# An antibody Fv against a bacterial STAS/SEC14 domain-containing protein

The starting design is an antibody Fv modelled against a helical face and adjoining loop of a bacterial STAS/SEC14 domain-containing protein. Structures and effects on binding all come from computational prediction, and none is measured.

Target sequence: MYSLEETSYGYRVKLEGHLQRDDAGALLIEVRAVIRPRGAAFAVLMDLRSSRALPAETQDILRAAIVHFKTAGMERNACILDSAIAALQARRLAREAGVAAGTRTIDVSNQPDWERVALDWLVRAIDPDLN

Starting design: VH: QVQLQQSGPGLVKPSGTLSLTCAVSGASISNFFSWSWVRQSPGRGLEWIGGIYTPYFSVYSPSLKSRVTMSVDQPKNQFSLHLTSVTAADTAVYYCAREELFGLYWGQGTLVTVSS VL: DIQLTQSPSSLSVSVGDRVTITCRASQAISDDPAWYQQKPGKAPKLLLYATTNLESGVPSRFSGSGSGTDFTLTISSLQPEDFATYYCQHDDRGVFFGGGTKVEIK

Structure prediction before any mutation:
């Protein structure tokens, strides 16, 4: 299950449960239909806290969605998650999509103030990896 | 620059399978896929058949979905169209295309005639 | 499902004429229609995207406008190489084309 919503800084994406191939495909189709190049940079929050480990073909579909965000003008994104395994997966997808420099993973088990940390990165480019 | 080169037979018997291949040069199809097939029949306009967004995810036109499949050959940097159970109504010029955020960039086209 | 209706279906014009082609969507769409030129025996070629943006290498005599349900392609002064068929396109969970407008010499 997924949701996609517009925010003041760009977009918020939430993934929940065992995201199936068809759910990831529906997200990709919606991203391609809704996010069009407008010349202005934007940022994306990826809420992955309720997401489970994803099969390879589902990961490929999500990677394509991330590339679409990049092509449309995404400068920064923040991945909100709750495990080291999820962080490794998110960083791998970001590297493969060519957005590693603008991607930060925030593990909520280690960061109770995660929302402020994420928004500081997305809006102000305050790097959470540098303290 | 990205180039698209189509190949495949121009004549198919009724009830047979139409099969076309599009070779891509100047870019890798394994990075990100936005590749599609469009057809144009005499007296009709352009009709989108479907698009390949990943090796594992394609979207097909609802009117053709039951008869169409698309596939990717990553080592050969090619993608293919298969349309089963063809009739004379499937006679058309078939185009492969690179689907960008802004629009389509078309291959040269292949006339496929369905005739006994 | 969105239908695109182009008008006119054909027109006879002379070199130097101002040509206007319309594309009407069955429901309101955003600023994403593309336009293609197709010459006989050739594949369609992208002219404009996102309503108003010229593709690289397209002459400035081509322009696009519109919003909501009504979009236009304009050729300000027709040249001999502009005799062709023109198509509009919209992408919304699938790709939809207009029926085409054939621009012919007088």
């Amino acid at each position: 299950m997924y949701s996609l919503e517009e925010t003041s800084y760009g977009y918020r994406v939430k993934l929940e449960g065992h995201l199936q191939r068809d759910d990831a495909g529906a997200l990709l189709i919606e991203v391609r239909a809704v996010i069009r190049p407008r010349g202005a940079a934007f940022a994306v929050l990826m809420d992955l806290r309720s997401s489970r480990a994803l099969p390879a073909e589902t990961q490929d579909i999500l990677r394509a969605a991330i590339v679409h965000f990049k092509t449309a003008g995404m400068e920064r994104n923040a991945c909100i998650l709750d495990s080291a395994i999820a962080a490794l997966q998110a960083r791998r997808l970001a590297r493969e999509a060519g957005v590693a420099a603008g991607t930060r993973t925030i593990d909520v088990s280690n960061q109770p103030d995660w929302e402020r940390v994420a928004l500081d990165w997305l809006v102000r480019a305050i790097d959470p990896d540098l303290n | 620059q990205v180039q698209l080169q189509q190949s495949g037979p121009g004549l198919v018997k009724p009830s047979g399978t139409l099969s076309l291949t599009c070779a891509v040069s100047g870019a890798s199809i394994s990075n990100f896929f936005s590749w599609s097939w469009v057809r144009q029949s005499p007296g009709r306009g352009l009709e989108w058949i479907g698009g390949i967004y990943t090796p594992y995810f394609s979207v097909y036109s609802p009117s053709l979905k039951s008869r169409v499949t698309m596939s990717v050959d990553q080592p050969k940097n090619q993608f293919s169209l298969h349309l089963t159970s063809v009739t004379a109504a499937d006679t058309a010029v078939y185009y492969c295309a690179r689907e960008e955020l802004f629009g389509l960039y078309w291959g040269q086209g292949t006339l496929v005639t369905v005739s006994s | 499902d969105i239908q695109l209706t182009q008008s006119p279906s054909s027109l006879s014009v002379s070199v130097g004429d101002r040509v206007t082609i319309t594309c009407r969507a069955s429901q309101a769409i955003s600023d994403d229609p593309a336009w293609y030129q197709q010459k006989p025996g050739k594949a369609p070629k992208l002219l404009l995207y996102a309503t108003t943006n010229l593709e690289s290498g397209v002459p400035s005599r081509f322009s696009g406008s519109g919003s909501g349900t009504d979009f236009t392609l304009t050729i300000s002064s027709l040249q001999p190489e502009d005799f062709a068929t023109y198509y509009c396109q919209h992408d919304d969970r699938g790709v939809f084309f207009g029926g085409g407008t054939k621009v012919e010499i007088k």

Residues are numbered sequentially along each chain, not by an antibody scheme. The heavy chain's CDR-H2 lies across target Leu28, Ile29 and Ile61, its CDR-H1 reaches Val67, and its CDR-H3 meets Pro37. Target Arg32 pairs with heavy-chain Glu99, while the light chain faces target Ala33 and Arg36.

## The CDR-L3 edge and the patch around target Ile29

Step 1 combines heavy-chain Leu101→Gly with light-chain Arg93→Gln, which weakens predicted affinity. Leu101 in CDR-H3 packs against target Pro37 and Thr71, and Arg93 in CDR-L3 against target Ile29 and Ala33. The variant has no dependable placement. Glycine removes a hydrophobic side chain and glutamine shortens another contact, so either may contribute.

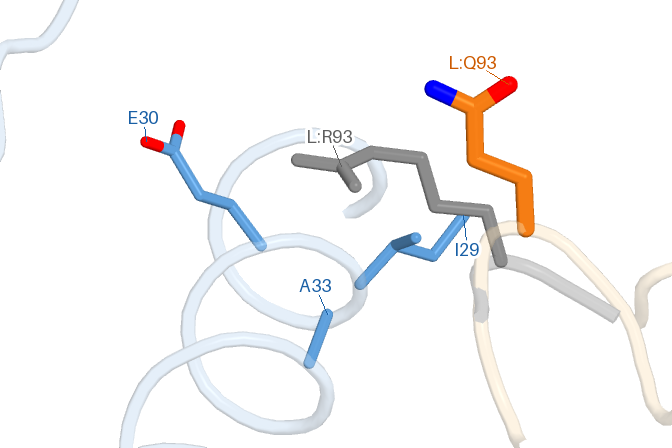
Light-chain Arg93→Gln beside target Ile29, Glu30 and Ala33, with the old side chain gray, the new one orange and the target's residues blue. These views use one predicted model apiece and draw its polar contacts as dashes; some don't hold up in repeat predictions, and the text doesn't count them.

Step 2 swaps in heavy-chain Ser34→Asn and light-chain Arg93→Asn, and the Fv ends up a much weaker predicted binder. Ser34 in CDR-H1 hydrogen-bonds to target Arg32, but the mutant cannot be docked reliably. Asparagine may be too bulky at 34, or too short and polar to replace arginine's hydrocarbon stem at 93.

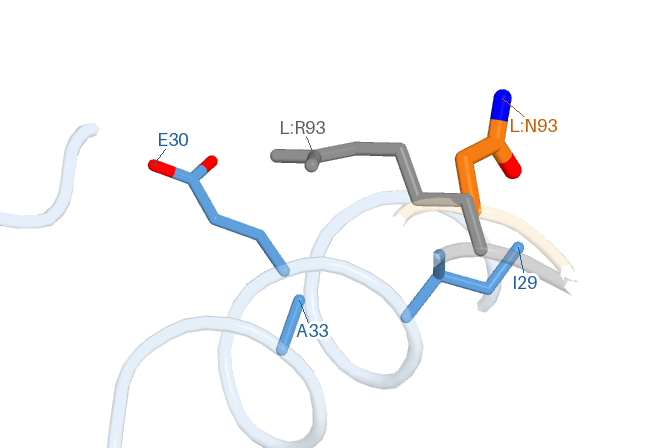
Light-chain Arg93→Asn with target Ile29, Glu30 and Ala33.

In step 3, heavy-chain Phe57→Ser with light-chain Asp91→Tyr strongly disfavors modelled binding. Phe57 in CDR-H2 covers target Gly25, Leu28, Ile29 and Ile61, while Asp91 in CDR-L3 makes a backbone hydrogen bond with target Arg36. No clear binding mode emerges. Serine would leave a hydrophobic patch uncovered, and tyrosine removes a negative charge near the target's arginines.

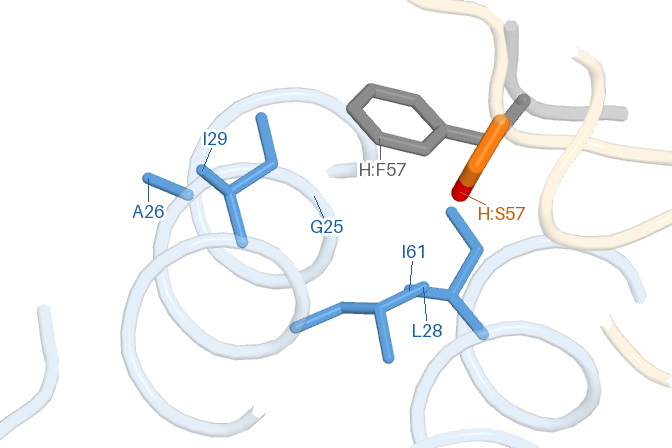
Heavy-chain Phe57→Ser, laid onto the earlier pose, with target Gly25, Leu28, Ile29 and Ile61.

Once heavy-chain Val59→Tyr and Phe102→Tyr are introduced in step 4, the Fv is predicted to bind more tightly. Position 59 in CDR-H2 still meets target Ile29, position 102 in CDR-H3 still meets target Pro37, and heavy-chain Tyr53 now reaches Ile29 too. Fuller coverage of that isoleucine may explain the gain, although neither mutation is tested alone. Both are carried forward.

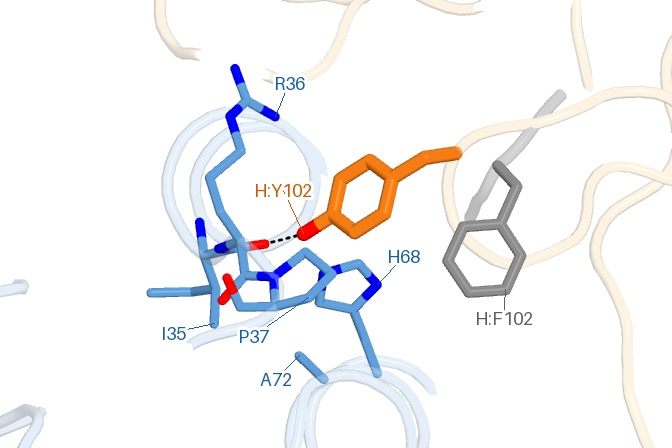
Heavy-chain Phe102→Tyr with target Ile35, Arg36, Pro37 and His68.

## Target Arg32 and the neighboring helix

The model suggests that step 5, heavy-chain Tyr56→Gly with Glu99→Trp, leaves affinity far below that of the best design so far. Tyr56 in CDR-H2 rests on target Glu57 and Asp60 and makes a backbone hydrogen bond with target Arg21. Glu99 in CDR-H3 forms the salt bridge to target Arg32. The variant's position is uncertain, perhaps because glycine loosens its loop or tryptophan crowds the arginine.

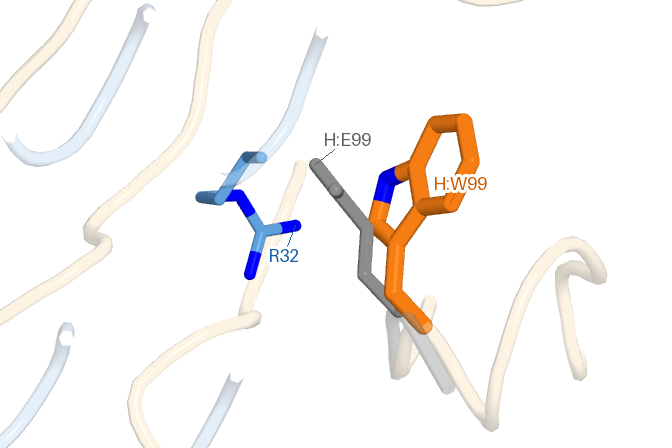
Heavy-chain Glu99→Trp, laid onto the earlier pose, beside target Arg32.

Step 6 evaluates heavy-chain Glu99→Lys with Tyr102→Val, and the result is a far looser predicted binder. Again the model cannot settle on a complex. Lysine would put a positive charge beside target Arg32, and valine offers target Pro37 much less surface than a ring does.

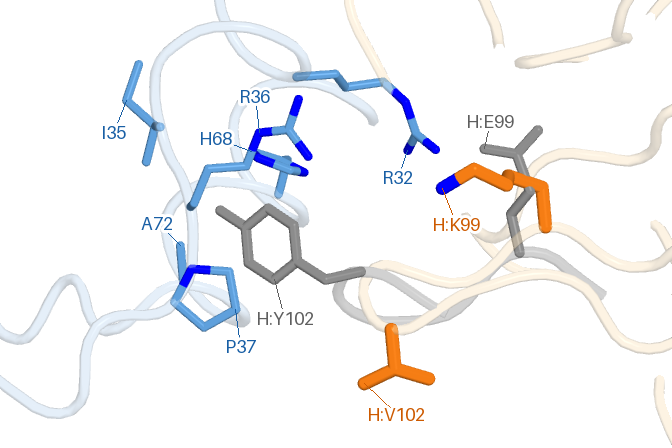
Heavy-chain Tyr102→Val and Glu99→Lys with target Arg32, Arg36 and Pro37.

Step 7, heavy-chain Phe32→Val with Tyr56→Leu, leaves predicted affinity about as it is. Position 32 in CDR-H1 loses its contact with target Val67. Leu56 keeps the backbone bond to target Arg21 but no longer rests on Glu57 and Asp60. New salt bridges, from light-chain Asp91 to target Arg36 and light-chain Arg93 to target Glu30, may compensate. Neither mutation is kept.

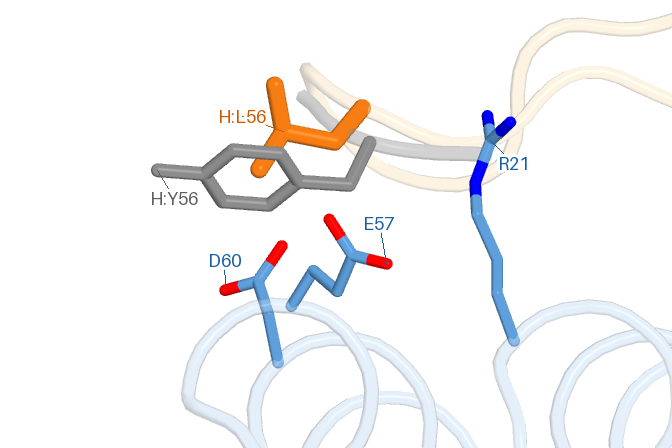
Heavy-chain Tyr56→Leu with target Arg21, Glu57 and Asp60.

With heavy-chain Phe32→Ala and Glu99→Leu swapped in at step 8, the Fv ends up a stronger predicted binder. Alanine still touches target Val67, so that contact needs no ring. Leu99 only grazes target Arg32, which now forms a salt bridge with light-chain Asp91. The arginine thus keeps an acidic partner, suggesting that the failures of steps 5 and 6 involve more than losing Glu99. Both mutations are kept, with their separate contributions unknown.

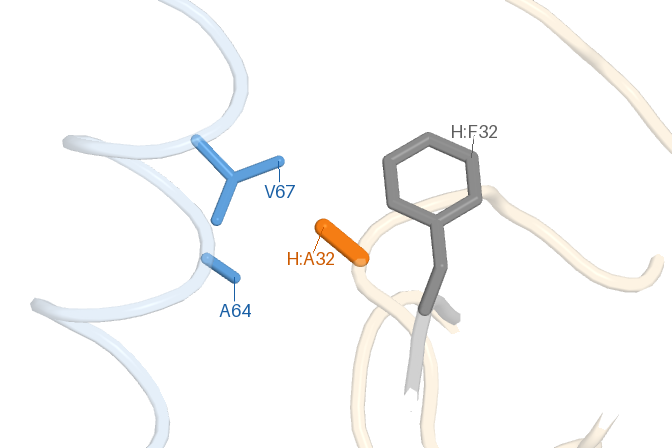
Heavy-chain Phe32→Ala with target Ala64 and Val67.

## The target loop around Pro37

In step 9, light-chain Asp31→Asn together with Arg93→Lys disfavors modelled binding. Asp31 in CDR-L1 has a salt bridge to target Arg38. Asparagine trades this for hydrogen bonds to the target's Ala33 backbone and Arg36, against which it also packs. Lys93 keeps target Ile29 but loses Ala33. The new neutral bonds apparently do not repay the lost charge pair and packing.

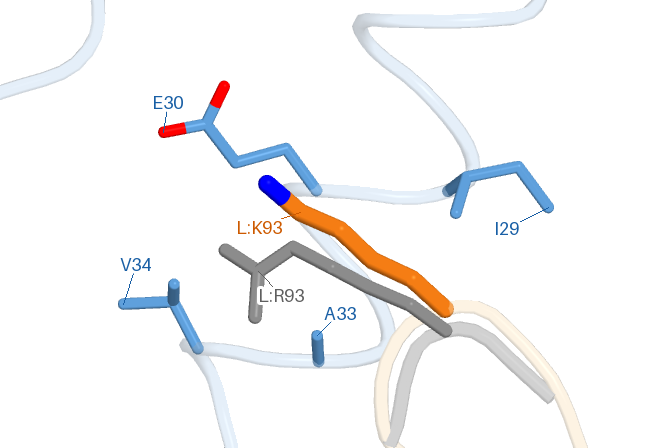
Light-chain Arg93→Lys with target Ile29, Glu30, Ala33 and Val34.

Once step 10 introduces heavy-chain Tyr102→Leu and light-chain Asp91→Ile, predicted binding becomes much weaker. The Fv adopts a different pose. Position 102 leaves target Pro37 for Val67, and position 91 gives up target Arg32 and Arg36 for a backbone bond with Lys70 and packing against Thr71. Isoleucine cannot pair with Arg32, and removing both that acid and the ring plausibly unseats the original arrangement.

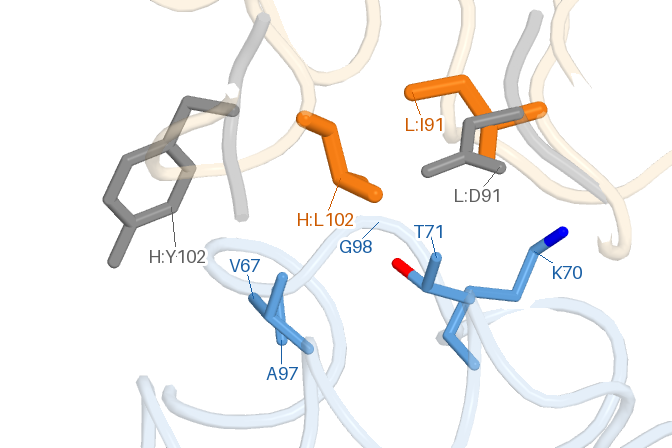
Heavy-chain Tyr102→Leu and light-chain Asp91→Ile, with the old binder laid onto the new pose, near target Val67, Lys70 and Thr71.

For step 11, the model suggests that heavy-chain Tyr56→Leu with Tyr102→Arg leaves affinity far lower than before. Leu56 retains target Arg21 and Glu57 but loses Asp60 and Ile61. Arg102 abandons target Pro37 and finds no lasting partner. Because Leu56 was tolerated in step 7, albeit in another background, suspicion falls on the arginine, which brings positive charge toward an already basic loop.

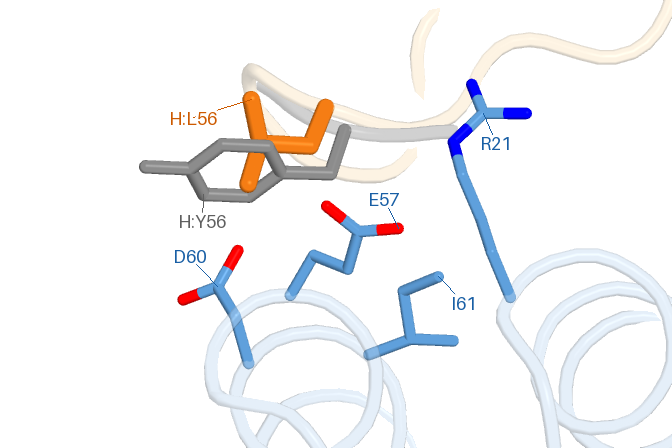
Heavy-chain Tyr56→Leu with target Arg21, Glu57, Asp60 and Ile61.

## The hydrophobic contacts of CDR-H2 and CDR-H3

Step 12 evaluates heavy-chain Tyr53→Ile with Glu100→Met, giving a much looser predicted binder than the best design so far. Tyr53 in CDR-H2 spans target Leu28, Ile29 and Arg32, whereas Glu100 in CDR-H3 has no persistent target contact. The mutant's placement is unresolved. A branched side chain may not replace the broad ring, though methionine could also disturb its own loop.

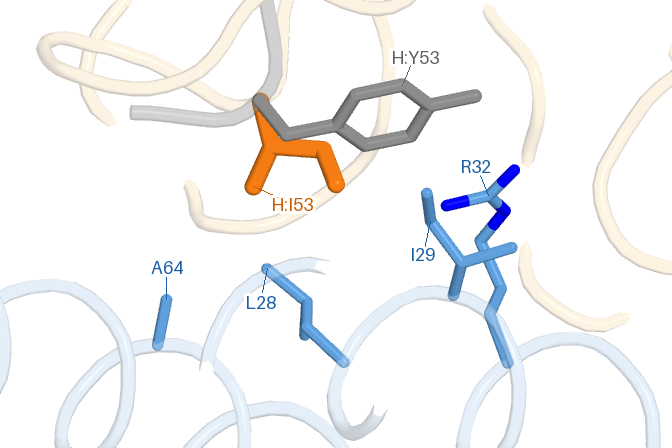
Heavy-chain Tyr53→Ile with target Leu28, Ile29 and Arg32.

Step 13, heavy-chain Leu101→Phe with light-chain Asp92→Ser, improves predicted affinity. Phe101 keeps target Pro37 and Thr71 but drops leucine's contact with His68. Position 92 in CDR-L3 only brushes target Ala33 and Arg36, before and after. Aromatic rings often sit well against proline, but the contacts do not explain the gain. Both mutations are carried forward.

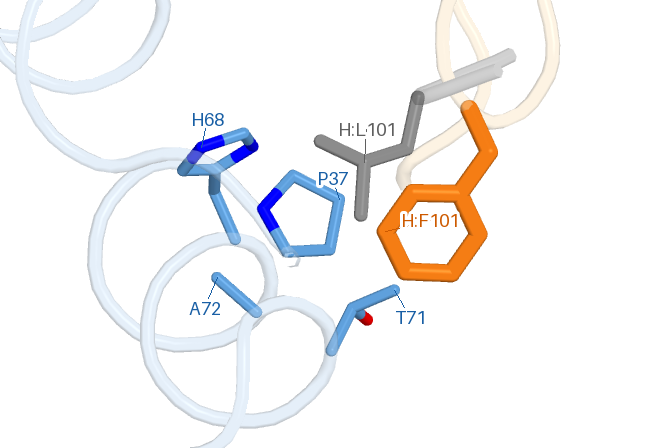
Heavy-chain Leu101→Phe with target Pro37, His68 and Thr71.

Step 14 swaps in heavy-chain Phe57→Tyr and light-chain Asp91→Ser, and the Fv ends up a far weaker predicted binder. No trustworthy complex results. The added hydroxyl may fit poorly in the nonpolar patch around target Gly25, Leu28, Ile29 and Ile61, and serine cannot maintain the salt bridge to target Arg32. These same two positions change in step 3, so their effects remain entangled.

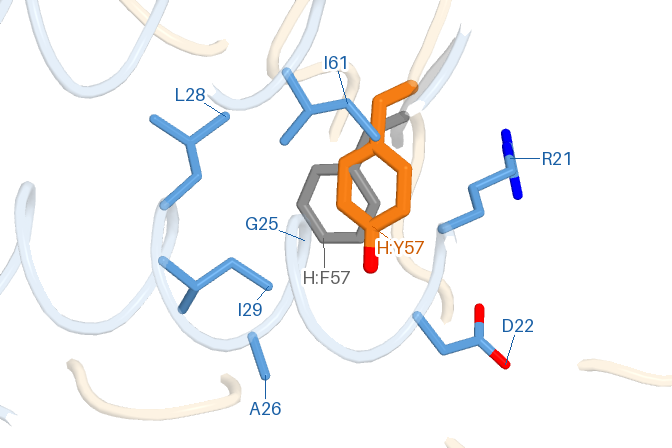
Heavy-chain Phe57→Tyr with target Gly25, Leu28, Ile29 and Ile61.

## The interface as a whole

The best design comes from step 13 and carries heavy-chain Phe32→Ala, Val59→Tyr, Glu99→Leu, Leu101→Phe and Phe102→Tyr, plus light-chain Asp92→Ser. It is predicted to bind far better than the start, with moderate confidence in the modelled interface.

Final design: VH: QVQLQQSGPGLVKPSGTLSLTCAVSGASISNAFSWSWVRQSPGRGLEWIGGIYTPYFSYYSPSLKSRVTMSVDQPKNQFSLHLTSVTAADTAVYYCARLEFYGLYWGQGTLVTVSS VL: DIQLTQSPSSLSVSVGDRVTITCRASQAISDDPAWYQQKPGKAPKLLLYATTNLESGVPSRFSGSGSGTDFTLTISSLQPEDFATYYCQHDSRGVFFGGGTKVEIK

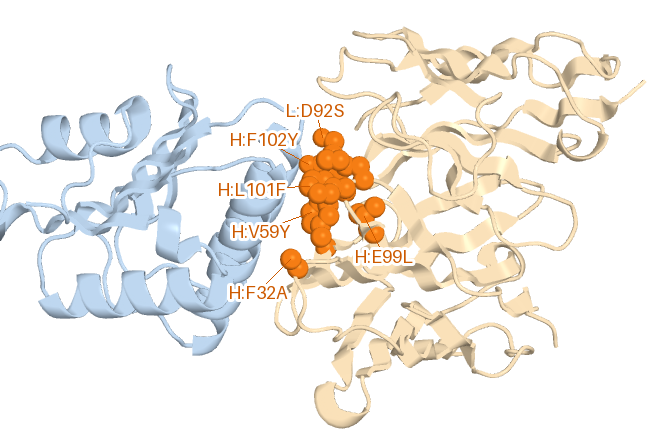
The final complex, with the target pale blue, the binder pale orange and the side chains that differ from the start as orange spheres.

Since every step changes two residues, preferences at single positions are inferences. The predictions favor aromatic cover on two target patches. Heavy-chain Tyr53, Phe57 and Tyr59 gather around target Ile29, with Tyr56 alongside on Ile61. Heavy-chain Phe101 and Tyr102 meet target Pro37, and Tyr102 also hydrogen-bonds to the backbone of target Ile35.

They also favor acidic light-chain partners for the target's arginines, Asp91 for Arg32 and Asp31 for Arg36 or Arg38, along with the long side chain of light-chain Arg93 across target Ile29 and Ala33. Heavy-chain position 32 can be small, and heavy-chain position 99 can be leucine when light-chain Asp91 pairs with target Arg32.

The predictions disfavor variants that remove light-chain Asp91, shorten light-chain Arg93, replace heavy-chain Phe57, strip the ring from heavy-chain position 53 or 102, or add positive charge to CDR-H3 near the target's arginines.